# Designing a minibinder for translation initiation factor 1A

The target is translation initiation factor 1A from Thermoprotei.

Target sequence: MSKKEEGSRNEFPRPDESSVVCVVEKILGGDHFIAKCSDGKKRLTRIPGRLRRKMWIKERDVVLVAPWDMQSDTKADLLYKYSNNEVRKLVQEKLIPPELLEGA

Starting binder sequence: SPREAEELAELYRKYWEELYEWFLEDPDGGEYSEEEILRIIREAIRIFLELEIERRRRRAAQQ

Every structure and binding outcome here is predicted by computer rather than measured.

## Design 1

Q: In the binder's first helix, Glu18 makes a backbone hydrogen bond to target Lys75. In its second, Phe48 rests against target Ile34, Arg43, Leu44 and Thr74. What follows from mutating glutamate 18 to tyrosine and phenylalanine 48 to leucine?

A: The design underperforms the starting binder in silico, so the start remains the incumbent, the best so far. No reliable bound arrangement emerges. Leucine may be too small to replace the ring, though either mutation could be responsible.

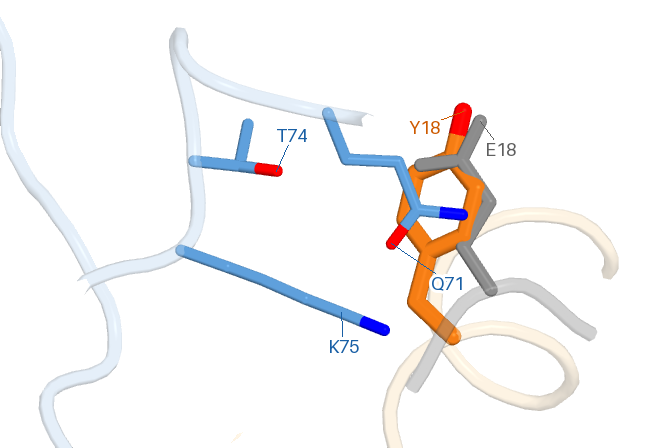
Glutamate 18 to tyrosine, with the old side chain gray, the new one orange, and target Gln71, Thr74 and Lys75 blue. Dashes in these pictures mark polar contacts in a single prediction; the description keeps to bonds found in a majority of the models.

## Design 2

Q: Binder Arg58, in the second helix, has no lasting contact with the target. What happens on mutating arginine 58 to alanine?

A: This design outperforms the incumbent in silico and replaces it. Ala58 has no lasting contact either, and binder Glu18 loses its hydrogen bond to target Lys75, so the contacts do not explain the gain.

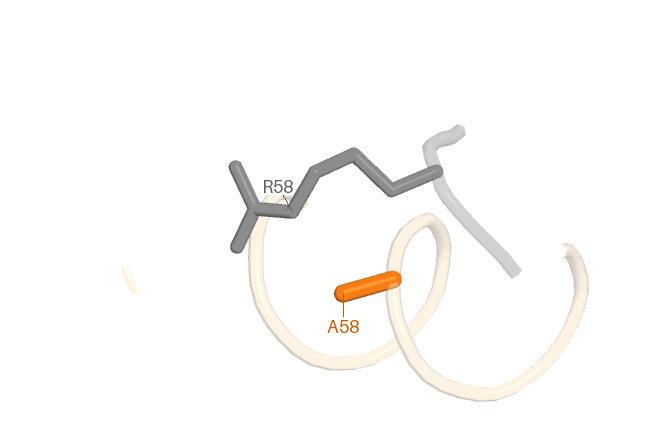
Arginine 58 to alanine, with no target residue near enough to draw.

## Design 3

Q: In the binder's first helix, Tyr15 leans on target Thr74, while Glu18 now only grazes target Thr74 and Lys75. How do tyrosine 15 to tryptophan and glutamate 18 to aspartate fare?

A: The pair outperforms the incumbent in silico, and both are carried forward. Trp15 still meets Thr74, and Asp18 lies against Lys75, forming a salt bridge. The shorter acid may place its charge better, but its effect cannot be separated from the larger ring's.

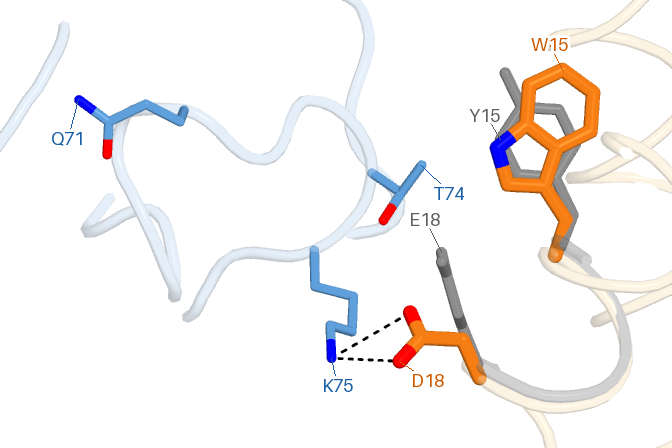
Tyrosine 15 to tryptophan and glutamate 18 to aspartate, beside target Gln71, Thr74 and Lys75.

## Design 4

Q: Trp22, in the binder's first helix, nestles among target Leu44, Arg46, Trp68 and Lys75. Glu35, in its second, has no steady partner. What about tryptophan 22 to phenylalanine with glutamate 35 to alanine?

A: In silico, the design underperforms by a wide margin. Phe22 keeps those neighbours and adds target His32, but binder Asp18 trades its salt bridge to Lys75 for a backbone hydrogen bond. A smaller ring may touch the same residues while filling the space less well.

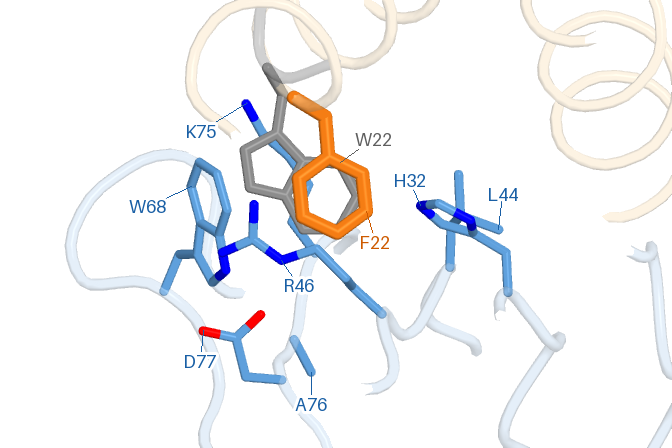
Tryptophan 22 to phenylalanine, among target His32, Leu44, Arg46, Trp68 and Lys75.

## Design 5

Q: Asp26, in the binder's loop, forms salt bridges with target Arg46 and Arg52. Leu51, in its second helix, touches target Lys42. What comes of aspartate 26 to asparagine and leucine 51 to aspartate?

A: The result outperforms the incumbent in silico and takes its place. Asn26 gives up the salt bridges for a backbone hydrogen bond to target Arg46 and contact with target Trp68. Asp51 stays against Lys42 and adds a salt bridge, while binder Trp22 gains contact with target His32. An acid plausibly suits the lysine better than leucine does, although neither mutation is tested alone.

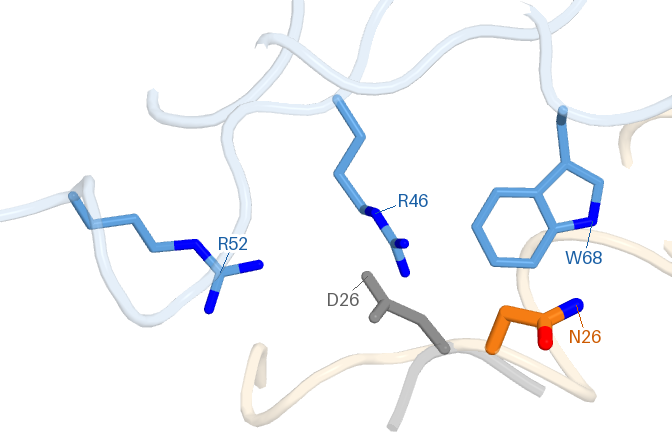
Aspartate 26 to asparagine, near target Arg46, Arg52 and Trp68.

## Design 6

Q: Binder Trp22 now contacts target His32, Leu44, Arg46, Trp68 and Lys75, and binder Phe48 contacts target Ile34, Lys42, Arg43 and Thr74. What is the effect of tryptophan 22 to phenylalanine with phenylalanine 48 to methionine?

A: The design heavily underperforms in silico and cannot be placed on the target with confidence. Shrinking one ring and swapping the other for a flexible chain probably loosens the fit of both helices.

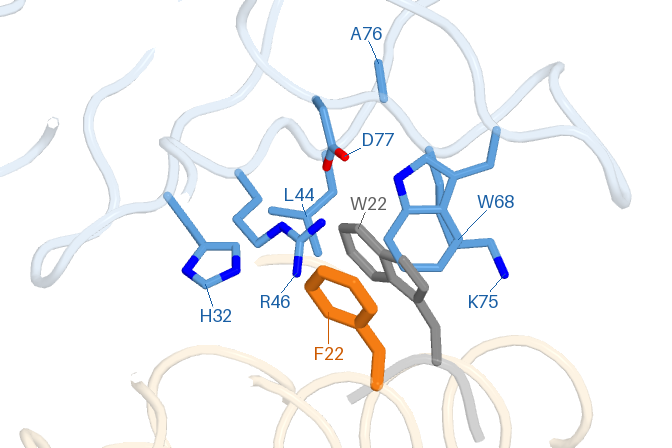
Tryptophan 22 to phenylalanine, with target His32, Leu44, Arg46 and Trp68.

## Design 7

Q: Along the binder's second helix, Glu43 touches target Leu28, and Phe48 covers the patch around target Ile34. How does the binder respond to glutamate 43 to lysine and phenylalanine 48 to isoleucine?

A: It underperforms severely in silico, leaving no trustworthy complex to inspect. The new lysine might be repelled by nearby target Lys26, and branched isoleucine may fit poorly where a flat ring lay.

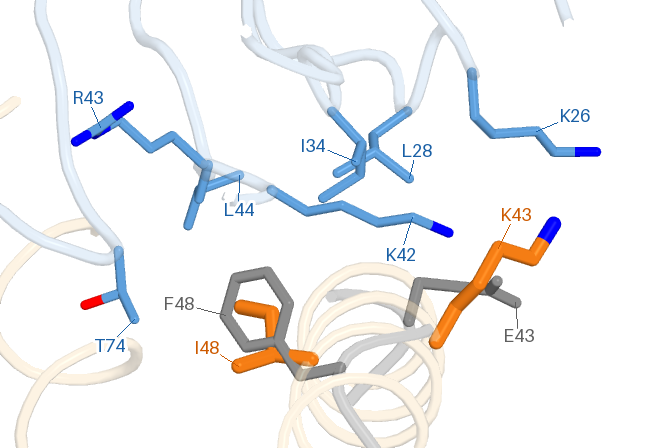
Glutamate 43 to lysine and phenylalanine 48 to isoleucine, near target Lys26, Leu28, Ile34 and Thr74.

## Design 8

Q: Pro27, in the binder's loop, brushes target Arg46 and Arg52, while binder Phe48 meets target Ile34, Lys42, Arg43 and Thr74. Where do proline 27 to tyrosine and phenylalanine 48 to tyrosine lead?

A: They give a design that underperforms in silico. Tyr27 finds no steady partner. Tyr48 hydrogen-bonds to the backbone of target Leu44 and Thr74 but leaves Ile34 and Arg43. The new bonds may not repay the lost packing, or the loop may miss proline's rigidity.

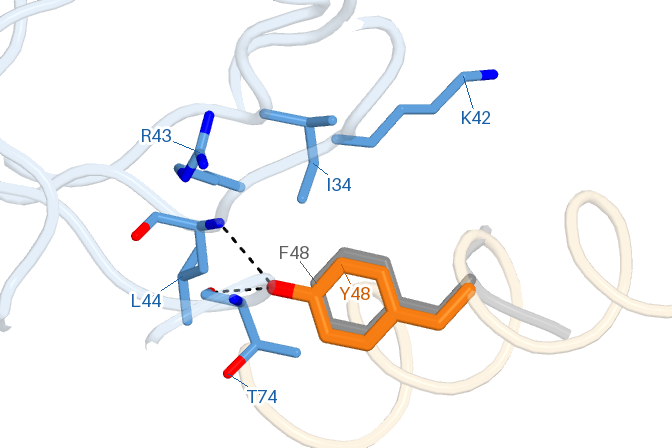
Phenylalanine 48 to tyrosine, among target Ile34, Lys42, Arg43, Leu44 and Thr74.

## Design 9

Q: In the binder's second helix, Ala44 sits against target Leu44, and Ile47 against target Lys26 and Ile34. What happens with alanine 44 to methionine and isoleucine 47 to asparagine?

A: This combination greatly underperforms in silico, and its placement is uncertain. Methionine may crowd a close approach to the target's strands, while asparagine would put a polar group against hydrophobic Ile34.

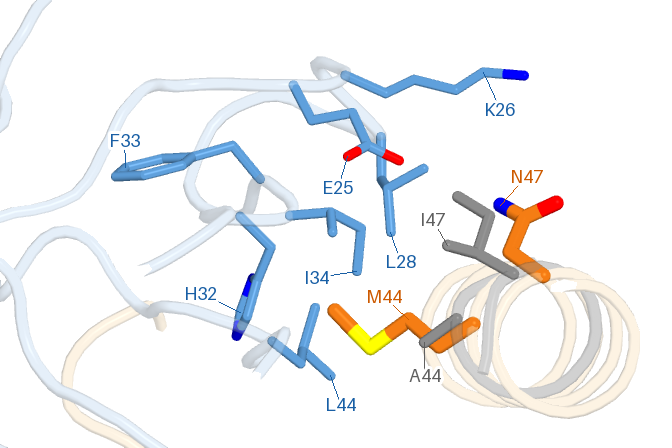
Alanine 44 to methionine and isoleucine 47 to asparagine, overlaid on the incumbent's pose near target Lys26, Ile34 and Leu44.

## Design 10

Q: Binder Asp18 only skims target Lys75 in the incumbent, and Arg39, in the second helix, hydrogen-bonds to the backbone of target Leu28. How do aspartate 18 to glutamate and arginine 39 to tyrosine compare?

A: Together they underperform in silico. Glu18 hardly reaches target Thr74 and Lys75, and Tyr39 grazes Leu28 without the hydrogen bond. The longer acid or the bulky ring may fit less well, but the contacts do not settle which.

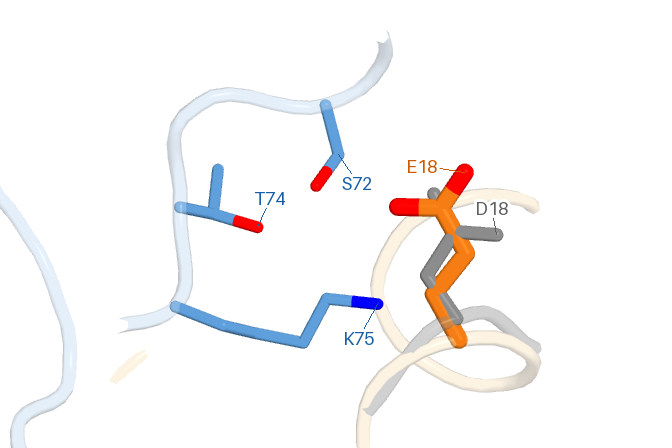
Aspartate 18 to glutamate, beside target Ser72, Thr74 and Lys75.

## Design 11

Q: Phe23, in the binder's first helix, lies against target His32, and binder Ala44 faces target Leu44. What results from phenylalanine 23 to histidine and alanine 44 to phenylalanine?

A: By a large margin, the design underperforms in silico, with no dependable binding mode. A ring at binder position 44 may wedge the proteins apart, and histidine offers a more polar surface at position 23.

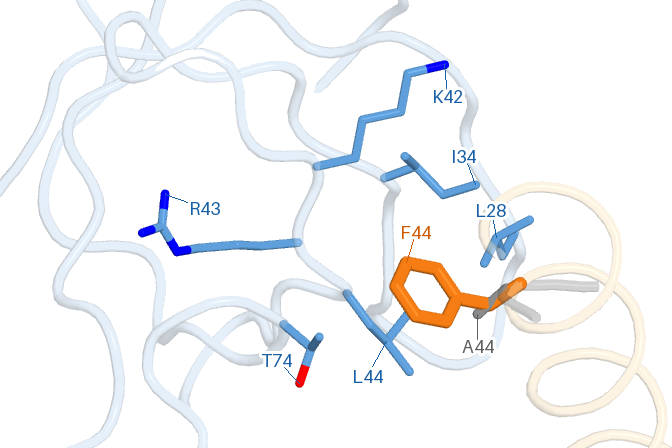
Alanine 44 to phenylalanine, near target Leu28, Ile34 and Leu44.

## Design 12

Q: Leu19, in the binder's first helix, touches target Lys75 and shares target Leu44 with binder Ala44. What about leucine 19 to phenylalanine with alanine 44 to methionine?

A: The pair underperforms sharply in silico, and the prediction settles on no convincing complex. Two enlarged side chains converging on the same leucine probably overfill the space.

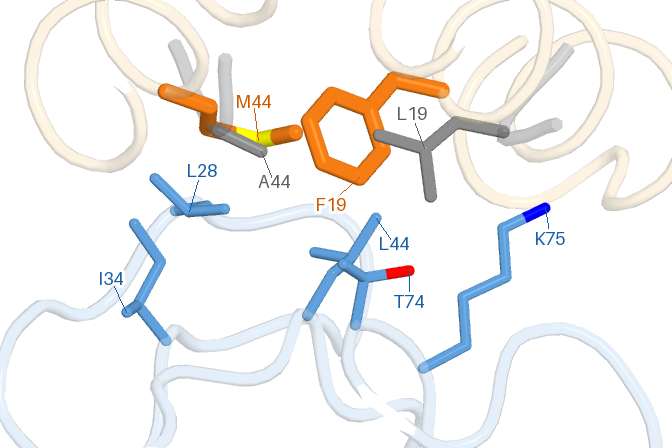
Leucine 19 to phenylalanine and alanine 44 to methionine, around target Ile34, Leu44 and Lys75.

## Design 13

Q: Binder Trp22 spans target His32, Leu44, Arg46, Trp68 and Lys75. Asp28, in the binder's loop, rests on target Arg46 and hydrogen-bonds with target Gly49 and Arg52. How do tryptophan 22 to phenylalanine and aspartate 28 to glutamate fare?

A: In silico they underperform the incumbent. Phe22 retains the same partners, but Glu28 merely brushes target Pro48, Gly49 and Arg52, and binder Leu19 loses Lys75. The smaller ring may again fit more loosely, though the longer acid could contribute.

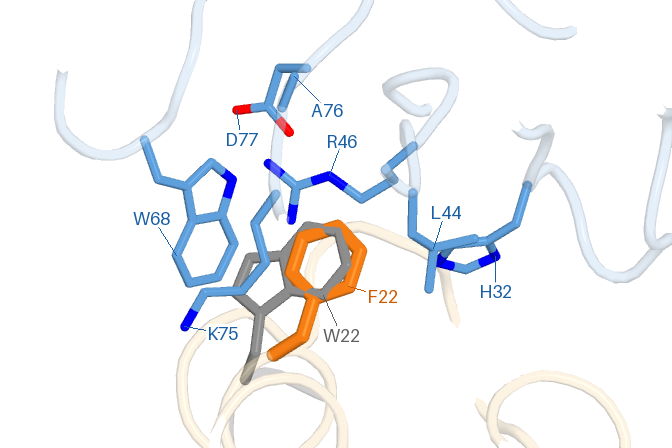
Tryptophan 22 to phenylalanine, beside target His32, Leu44, Trp68 and Lys75.

## Design 14

Q: Binder Asn26 contacts target Arg46 and Trp68, both also neighbours of binder Trp22. What follows from tryptophan 22 to phenylalanine with asparagine 26 to serine?

A: The design falls far short, underperforming in silico. Phe22 loses target Leu44, and Ser26 keeps only a faint contact with target Arg46. Shrinking both residues likely leaves this shared surface poorly covered.

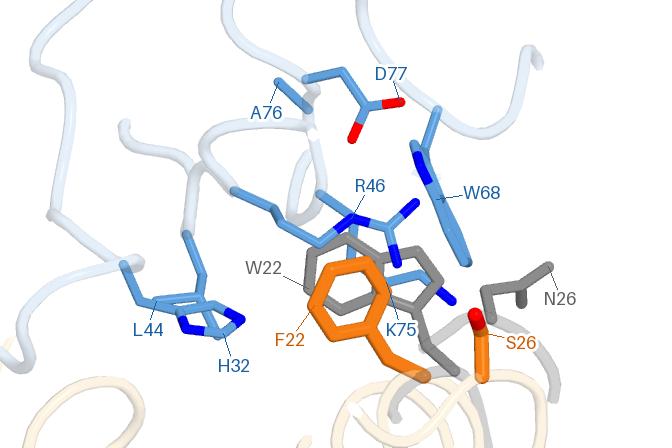
Tryptophan 22 to phenylalanine and asparagine 26 to serine, with target Leu44, Arg46 and Trp68.

## Design 15

Q: Binder Asp28 links the loop to target Arg46, Gly49 and Arg52. What does aspartate 28 to proline do on its own?

A: It roughly matches the incumbent in silico and is not adopted. Pro28 only skims target His32, and binder Asn26 loses its backbone hydrogen bond. Meanwhile, binder Asp18 gains a hydrogen bond to target Thr74, and binder Phe23 reaches target Leu44. These gains may offset the losses, or the loop bonds may matter little.

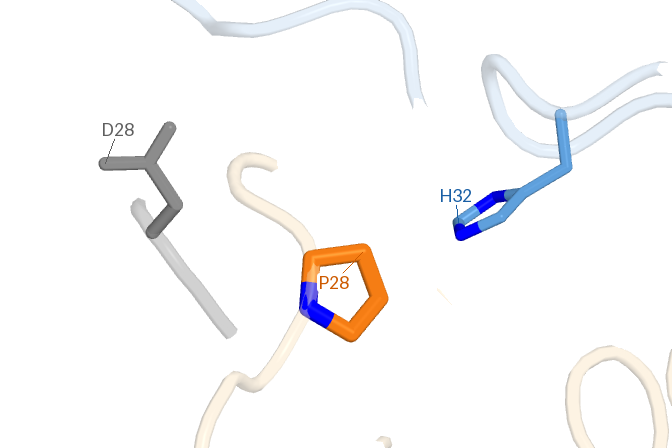
Aspartate 28 to proline near target His32, with the old binder overlaid on the new pose.

## Design 16

Q: Binder Arg39 donates a hydrogen bond to the backbone of target Leu28. What is the effect of arginine 39 to valine?

A: The two designs are about level in silico, and the incumbent stays. Val39 makes no lasting target contact, which suggests that the hydrogen bond is dispensable, perhaps because water can replace it.

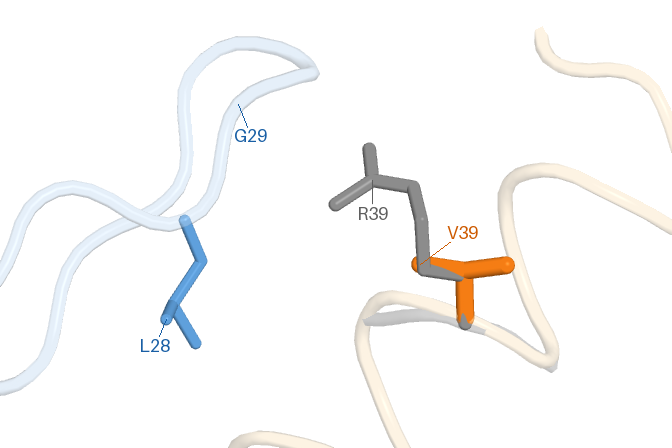
Arginine 39 to valine, beside target Leu28 and Gly29.

## Design 17

Q: Binder Trp22 reaches from target His32 to Trp68, and binder Phe48 from target Ile34 to Thr74. What comes of tryptophan 22 to threonine and phenylalanine 48 to methionine?

A: This design strongly underperforms in silico. Thr22 holds only target Trp68 and Lys75, Met48 holds only Thr74, and binder Asn26 loses its contacts with target Arg46 and Trp68. Neither replacement appears able to cover the surface as a broad ring does.

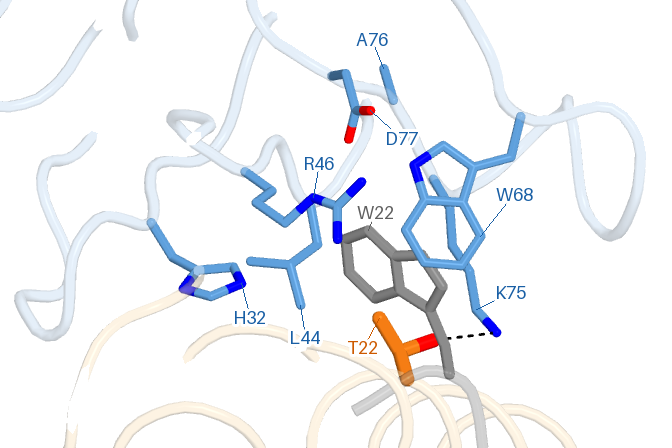
Tryptophan 22 to threonine, among target His32, Leu44, Arg46, Trp68 and Lys75.

## Design 18

Q: With binder Trp22 against target Leu44 and Trp68, and binder Phe48 against target Ile34 and Thr74, how do tryptophan 22 to phenylalanine and phenylalanine 48 to leucine fare?

A: They underperform drastically in silico, and no credible complex is predicted. Both replacements are hydrophobic, so size and shape probably matter too.

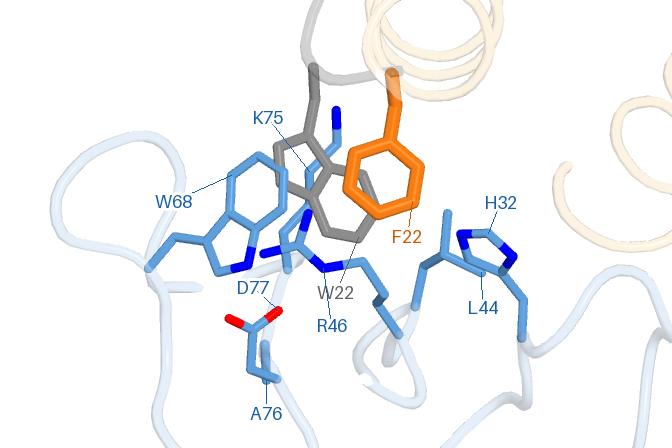
Tryptophan 22 to phenylalanine, near target Leu44, Arg46, Trp68 and Lys75.

## What the target wants from a binder

Design 5 is the best overall. It far outperforms the start in silico and has a confidently predicted interface. It carries tyrosine 15 to tryptophan, glutamate 18 to aspartate, aspartate 26 to asparagine, leucine 51 to aspartate and arginine 58 to alanine.

Final binder sequence: SPREAEELAELYRKWWEDLYEWFLENPDGGEYSEEEILRIIREAIRIFLEDEIERRRARAAQQ

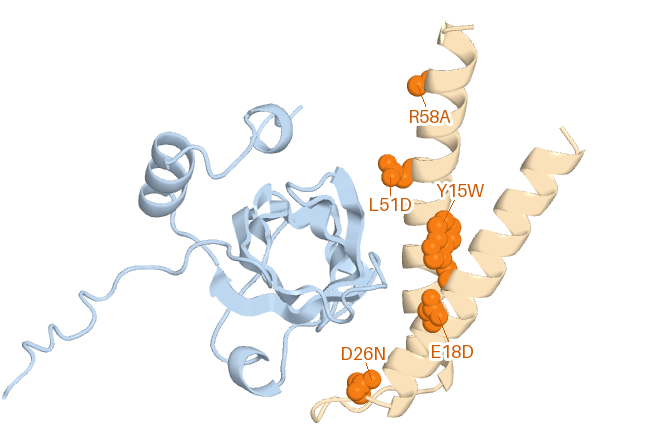
The whole final complex, with the target pale blue, the binder pale orange and the side chains changed from the start as orange spheres.

The predictions favor aromatic anchors on the target's strands: tryptophan at binder position 22, against target His32, Leu44, Arg46, Trp68 and Lys75, and phenylalanine at 48, against target Ile34, Lys42, Arg43 and Thr74. Between them they favor a snug nonpolar surface of binder Leu19, Phe23, Ile40 and Ile47, with small Ala44 facing target Leu44.

At the edges, they favor binder Asp51 opposite target Lys42 together with neutral Asn26 beside target Arg46 and Trp68. They also favor binder Trp15 with Asp18, although neither makes firm contact in the final complex. Binder position 28 tolerates proline, and 39 tolerates valine.

The predictions argue against shrinking binder Trp22, replacing Phe48, enlarging Ala44 or, more tentatively, making Ile47 polar. Each of those changes comes paired with another mutation, so the advice is firmest at positions 22, 44 and 48, where the pattern repeats.